Interviewer: The target is the Activator of Hsp90 ATPase homologue 1/2-like C-terminal domain-containing protein from Alphaproteobacteria.

Its sequence: MLARTEKMADDELVIERVFDAPVALVWRIWSDPEHLKRWFGPADFTCPVFELDFREGGTYRAMIHADKYGDSWFGGTFAQIRPNEKIVMSFAWEEGSGETHDTTITVTFAEKDGRTVQRFRQAPFPDVESRDSHYDGWSECLDKGLAYGERLAGEA

The starting minibinder: SQDEAVERIRRGVEASGPNLDQVKELMRDVFFGNKQINQELARRGASKEEVRRAKEFALKVLAMLREYRDRLRAAQ

Backbone model:
Amino acid sequence: MLARTEKMADDELVIERVFDAPVALVWRIWSDPEHLKRWFGPADFTCPVFELDFREGGTYRAMIHADKYGDSWFGGTFAQIRPNEKIVMSFAWEEGSGETHDTTITVTFAEKDGRTVQRFRQAPFPDVESRDSHYDGWSECLDKGLAYGERLAGEA
Amino acid sequence: SQDEAVERIRRGVEASGPNLDQVKELMRDVFFGNKQINQELARRGASKEEVRRAKEFALKVLAMLREYRDRLRAAQ
Repeated sequence: MLARTEKMADDELVIERVFDAPVALVWRIWSDPEHLKRWFGPADFTCPVFELDFREGGTYRAMIHADKYGDSWFGGTFAQIRPNEKIVMSFAWEEGSGETHDTTITVTFAEKDGRTVQRFRQAPFPDVESRDSHYDGWSECLDKGLAYGERLAGEA
Repeated sequence: SQDEAVERIRRGVEASGPNLDQVKELMRDVFFGNKQINQELARRGASKEEVRRAKEFALKVLAMLREYRDRLRAAQ
């Protein structure tokens, strides 16, 4: 309770996951569009499109799909890429797919004892309600990424 | 008013007693259903204020649904 309050301001979203997998593998599921298409999106969504120019200054554009809701497009630009350590990218829904307010996503990775601590941060949201409306979707998405990454590690 | 409409929706949700999966689906309906509303508003040339109120209403409904879901989780 206290630690959660200290970690998350009203305009920011922070979600951590611990992978039983080495950091190079976790990095790969974020840096390869064929992997991203396998796990990205909330529960029961698919990700048929993930166009990715994975370099500083490069762009990405992706689409998640569920039959009931149709196509939801989003994208942005990479501000920083430090291999196996950090990704900084902008994020916005495209017009007609959701809130178009630009935010910044920062994903950091730290390997300890053969496991990877992934920290996902997104900010600034215009208010707490907007932040909270995204929390559950990202939480589900990152659960899928965790399961996918650990399954991939088990296959190696 | 929006608050009155949200209250009516809350009472309907409580009366129907949806399970966790059903509440999650309702939350997705509101979150992604705003896409359809925005597309319709854009098609008919809605004012910035109309768009803002539609987004505001959706966020209030989501906040109510999130509170209900949290109560269900606490009861498990």

Every structure and outcome here is predicted, and none is measured.

What does K35L do? The binder's Lys35, on helix 2, hydrogen-bonds to the target's Asp71 backbone and rests against Gly96 and Ser97.

Designer: The mutant outperforms the start in silico and becomes the parent. Leu35 settles against the target's Trp93, and the binder's Lys55 gains a salt bridge to target Glu95. A nonpolar side chain probably suits that aromatic surface better than a charged one.

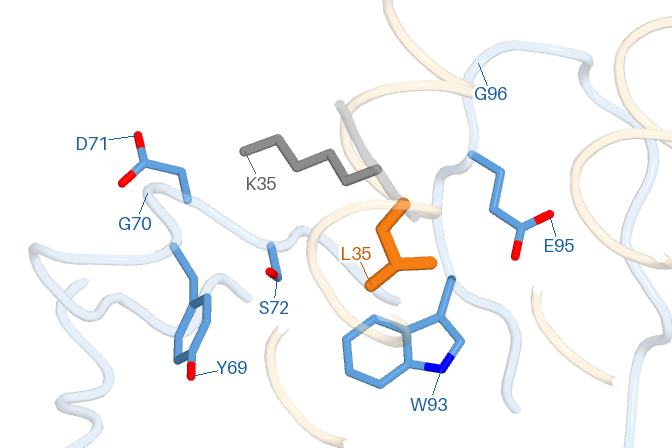
K35L, with the old side chain gray, the new one orange and target residues, including Asp71, Trp93 and Gly96, blue. These views use one predicted model apiece and draw its polar contacts as dashes; the text goes by what most predictions agree on, which may be fewer bonds.

Interviewer: And F32L with L35F? The binder's Phe32, also on helix 2, touches the target's Phe45, Ile64, Tyr69 and Ser72, while Leu35 meets Trp93.

Designer: The predicted effect is strongly negative. No reliable bound arrangement emerges, so contacts cannot say which mutation is responsible.

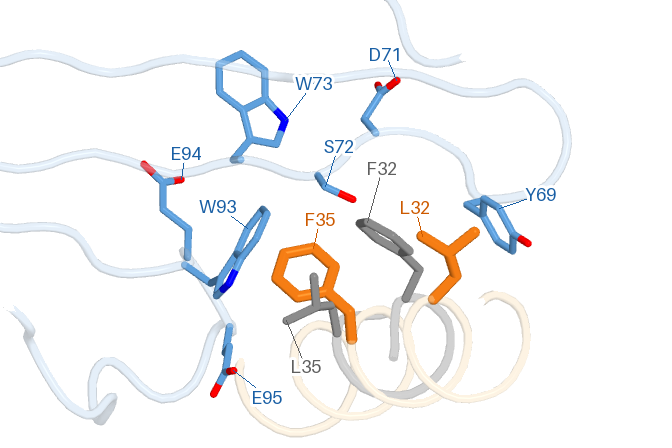
F32L and L35F overlaid on the parent's pose, near target Tyr69, Ser72 and Trp93.

Interviewer: What about G12T, on helix 1, where the glycine has no lasting contact with the target?

Designer: It is predicted to be harmless, but brings no gain and is not kept. Thr12 also stays off the interface, which probably explains why.

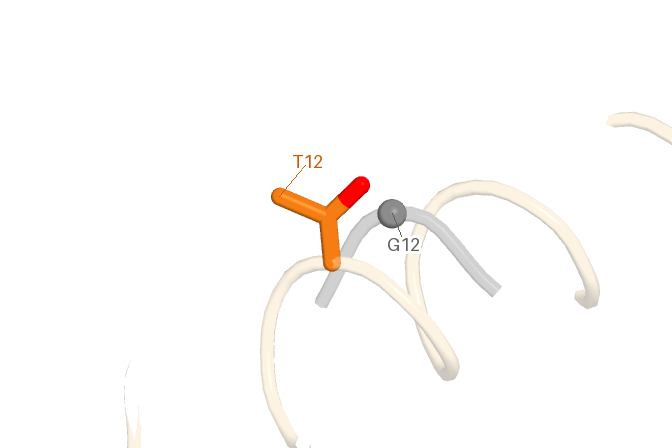
G12T, with no target residue near enough to show.

Interviewer: How about F32H, changing the ring that lies against the target's Phe45, Ile64, Tyr69 and Ser72?

Designer: That underperforms the parent in silico. His32 keeps only Phe45 and Tyr69. A smaller, more polar ring seems to fill this largely hydrophobic pocket less well.

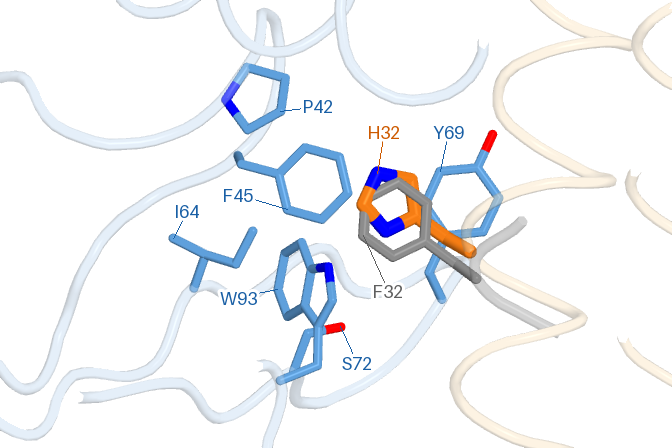
F32H among target Phe45, Ile64, Tyr69 and Ser72.

Interviewer: What happens with N38K and K48N? Binder Asn38, on helix 2, leans on target Glu95, and Lys48, on helix 3, grazes target Ser97 and Glu99.

Designer: The predicted effect is neutral, so the parent stays. Lys38 forms a salt bridge with Glu95 as the binder's Lys55 loses its own, perhaps an even trade. Asn48 only brushes Glu99.

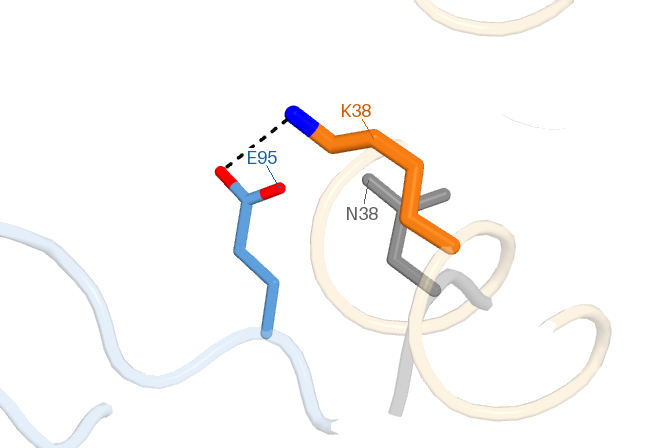
N38K beside target Glu95.

Interviewer: And F32L with R69N? Phe32 sits in the pocket by target Phe45, and the binder's Arg69, on helix 3, pairs with target Asp136.

Designer: Together they are predicted to be very harmful, and the binder cannot be placed with confidence. Losing the ring, the charge or both could be the cause.

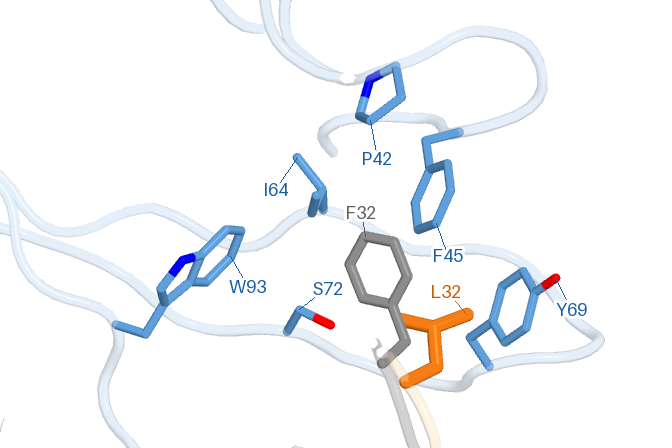
F32L superimposed on the parent's pose, with target Phe45, Ile64 and Tyr69.

Interviewer: What of A42L? The binder's Ala42, on helix 2, touches target Gly96.

Designer: It matches the parent in silico and is not carried forward. Leu42 reaches target Glu95 as well, but this polar loop probably offers little reward for extra hydrophobic bulk.

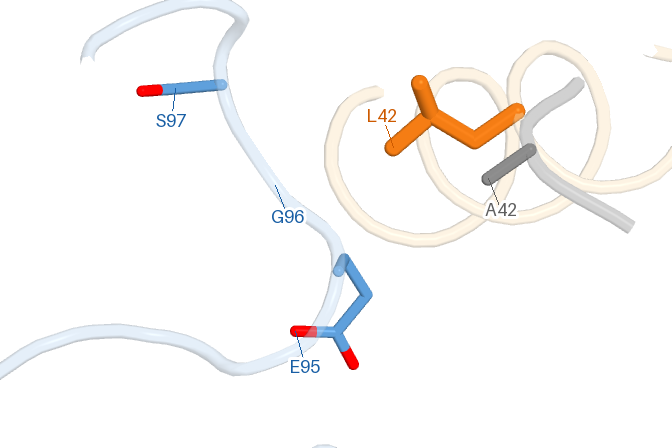
A42L next to target Glu95, Gly96 and Ser97.

Interviewer: How do F32W and L59F fare? Phe32 occupies its pocket, and the binder's Leu59, on helix 3, contacts target Glu129 and Ser130.

Designer: The pair is predicted to be harmless, and the parent stands. Trp32 keeps the pocket contacts and adds target Pro42 and Trp93, while Phe59 adds target Ser133. The pocket apparently accepts a larger aromatic, though more contact need not mean a better design.

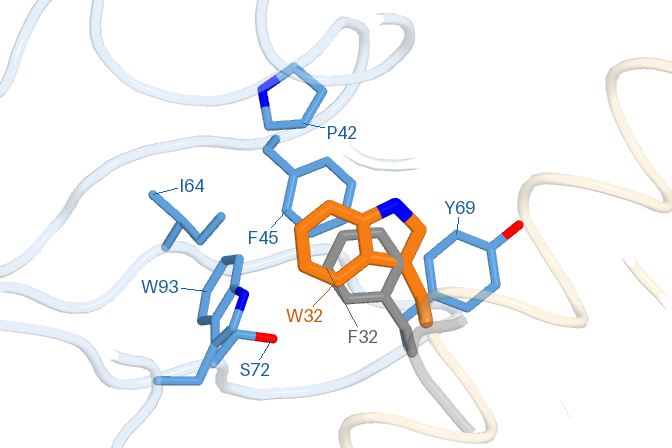
F32W amid target Pro42, Phe45, Ile64, Tyr69 and Trp93.

Interviewer: And L35H, replacing the leucine against target Trp93?

Designer: In silico it underperforms by a wide margin. His35 still touches Trp93, so the contacts alone don't explain the drop. Burying a polar ring there may be costly.

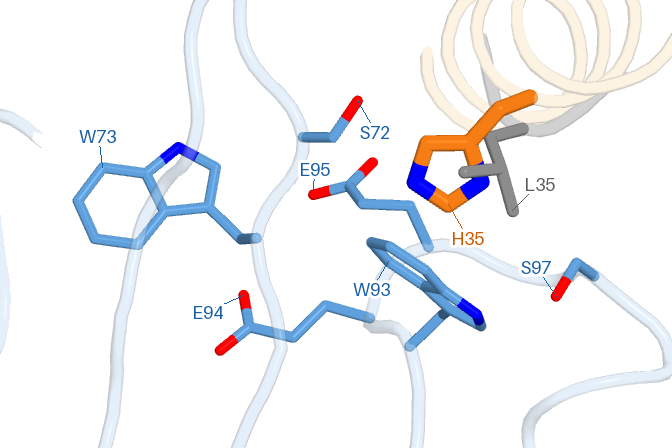
L35H near target Ser72, Trp93 and Glu95.

Interviewer: What about N38Q, lengthening the side chain that rests on target Glu95?

Designer: The predicted effect is positive, and this mutant becomes the parent. Gln38 hydrogen-bonds to Glu95 and to the target's Gly96 backbone. The extra methylene probably brings the amide within reach of that loop.

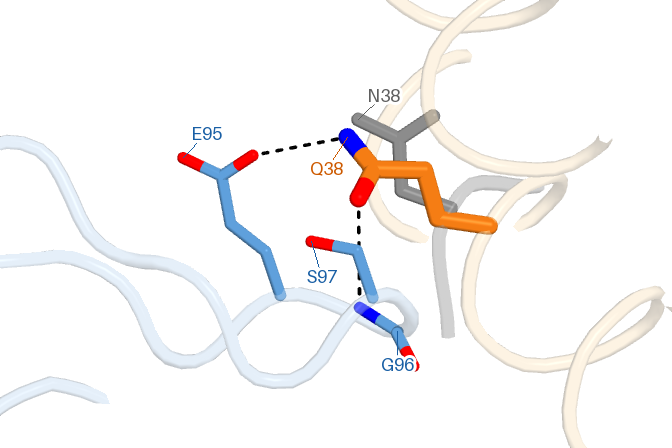
N38Q with target Glu95, Gly96 and Ser97.

Interviewer: What comes of F32M with Q38T? In this parent Phe32 also touches target Trp93, and Gln38 makes those hydrogen bonds.

Designer: The mutant underperforms in silico. Met32 retains only target Phe45 and Tyr69, and Thr38 hardly reaches Glu95. Both sites lose contact, so either could contribute.

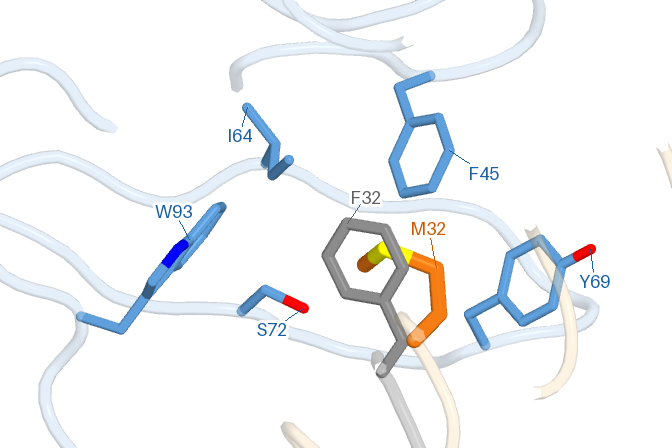
F32M among target Phe45, Ile64, Tyr69 and Trp93.

Interviewer: And R28E with R69L? The binder's Arg28, on helix 2, lies against target Tyr69 and pairs with Glu140, while binder Arg69 now pairs with target Asp132.

Designer: They have a large negative predicted effect. Glu28 still touches Tyr69 but puts a negative charge beside Glu140, and Leu69 finds no stable partner. Lost salt bridges and added repulsion are the likely causes.

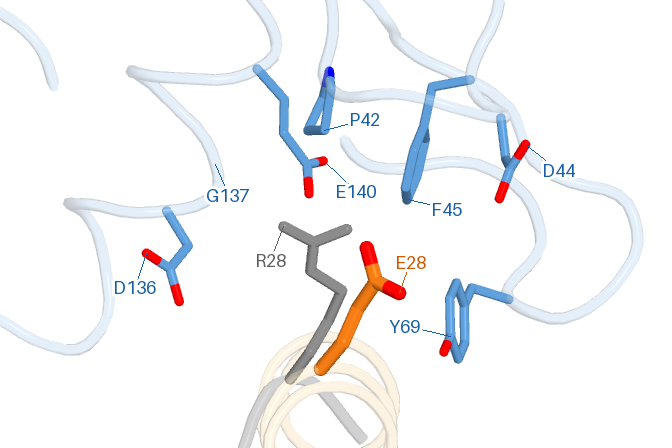
R28E near target Asp44, Tyr69 and Glu140.

Interviewer: How about Q39N? Binder Gln39, on helix 2, hydrogen-bonds to the target's Glu94 backbone.

Designer: The prediction is essentially unchanged, so Gln39 stays. Asn39 bonds to the backbone of target Gly96 instead, plausibly an equivalent exchange.

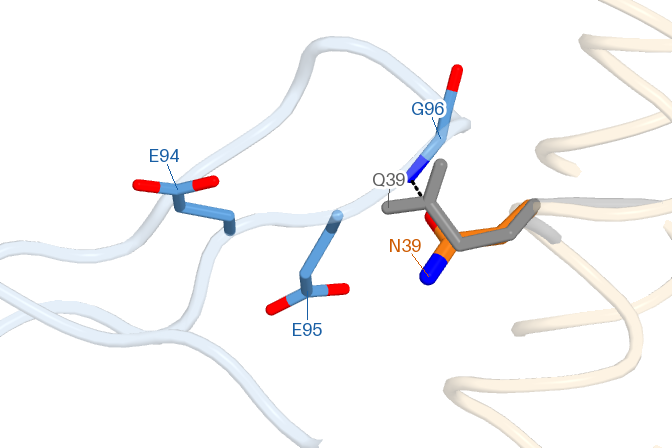
Q39N alongside target Glu94, Glu95 and Gly96.

Interviewer: What does R69E do, where the arginine has its salt bridge to target Asp132?

Designer: It is predicted to be harmful. The bridge disappears, and Glu69 lies close to target Asp136. This acidic helix probably repels another carboxylate.

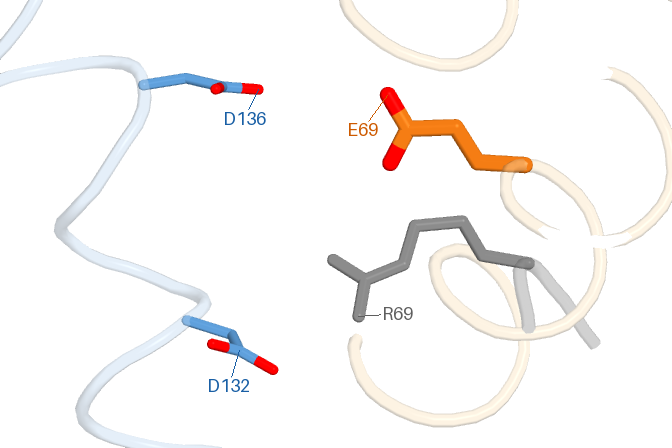
R69E with target Asp132 and Asp136.

Interviewer: And K24V with Q39K? Binder Lys24, on helix 2, skims target Asp136, and Gln39 holds the backbone of target Glu94.

Designer: Here the predicted effect is negative. Val24 only grazes target Glu140, and Lys39 rests on target Glu95 without the backbone bond. The binder's Gln38 loses its hydrogen bonds too. A poorer fit to the loop may be the reason, though neither mutation is isolated.

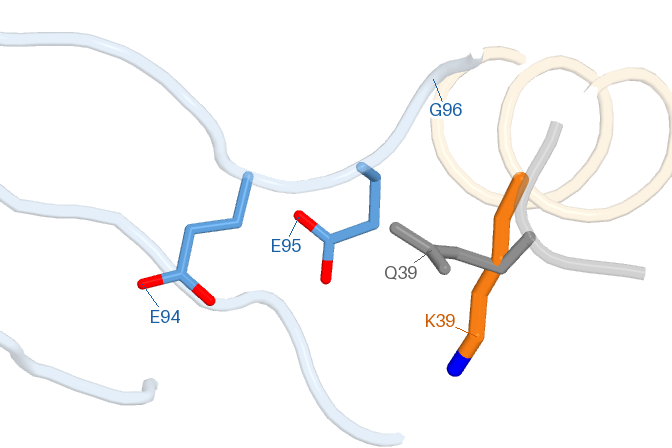
Q39K beside target Glu94, Glu95 and Gly96.

Interviewer: What about M27K with V51R? Binder Met27, on helix 2, has no consistent contact, and Val51, on helix 3, touches target Gly96 and Ser97.

Designer: This mutant far outperforms the parent in silico and replaces it. Lys27 forms a salt bridge with target Asp132, and Arg51 forms one with target Glu99 while still touching Ser97. Matching these acidic patches seems to outweigh the loss of Gln38's hydrogen bonds, but the credit can't be divided between the mutations.

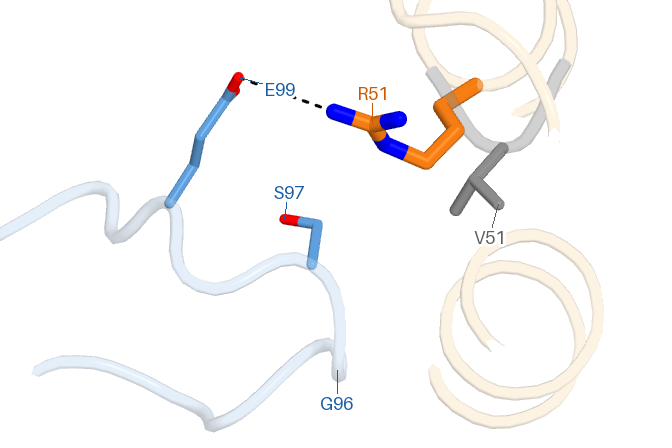
V51R near target Gly96, Ser97 and Glu99.

Interviewer: And Q38N, now that Gln38 simply rests against target Glu95?

Designer: It underperforms in silico. Asn38 scarcely reaches target Glu95 and Ser97, and the binder's Arg51 loses its bridge to Glu99. Glutamine's length appears to matter even without its hydrogen bonds.

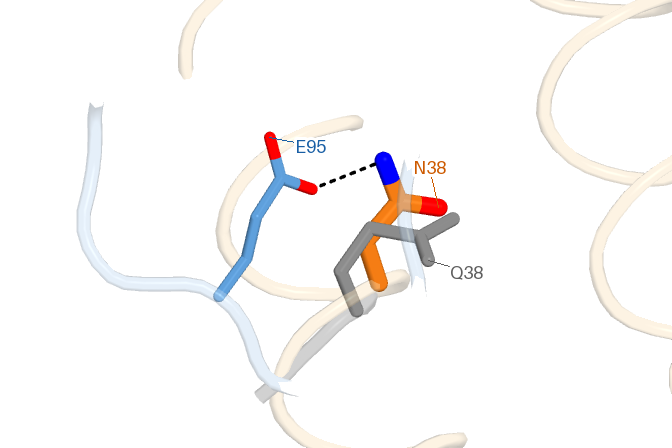
Q38N next to target Glu95.

Interviewer: Which design comes out best overall?

Designer: The one carrying M27K, K35L, N38Q and V51R, which far outperforms the start in silico and has a confidently predicted interface.

Its sequence: SQDEAVERIRRGVEASGPNLDQVKELKRDVFFGNLQIQQELARRGASKEERRRAKEFALKVLAMLREYRDRLRAAQ

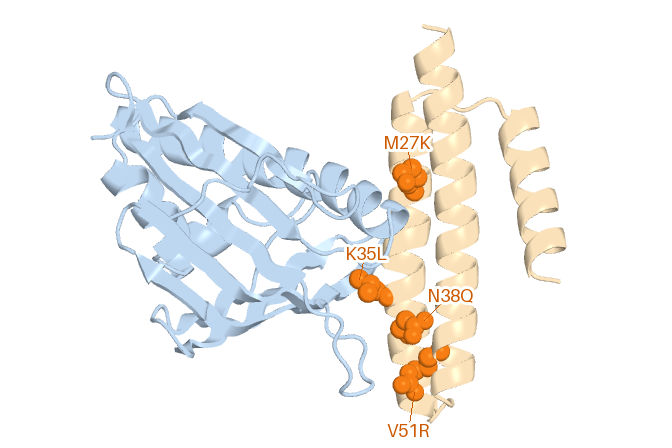
The whole final complex, with the target pale blue, the binder pale orange and side chains that differ from the start as orange spheres.

Interviewer: So what does this target want from a binder?

Designer: The predictions favor a hydrophobic center on helix 2. Binder position 32 suits a large aromatic, phenylalanine or possibly tryptophan, against the target's Phe45, Ile64 and Tyr69. Position 35 suits leucine against target Trp93, which the binder's unmutated Phe31 also touches. Beside them, glutamine at 38 has the reach for the target's Glu95 loop.

Around that center they favor positive charge: binder Lys27 and Arg69 toward target Asp132, Arg28 toward Glu140, Arg51 toward Glu99 and Lys55 toward Glu95. Placement matters, since the mutants with lysine at 38 or 39 bring no gain. The predictions argue against smaller side chains at binder positions 32 and 38, histidine or lysine at 35, and acidic residues facing the target's Asp132, Asp136 and Glu140.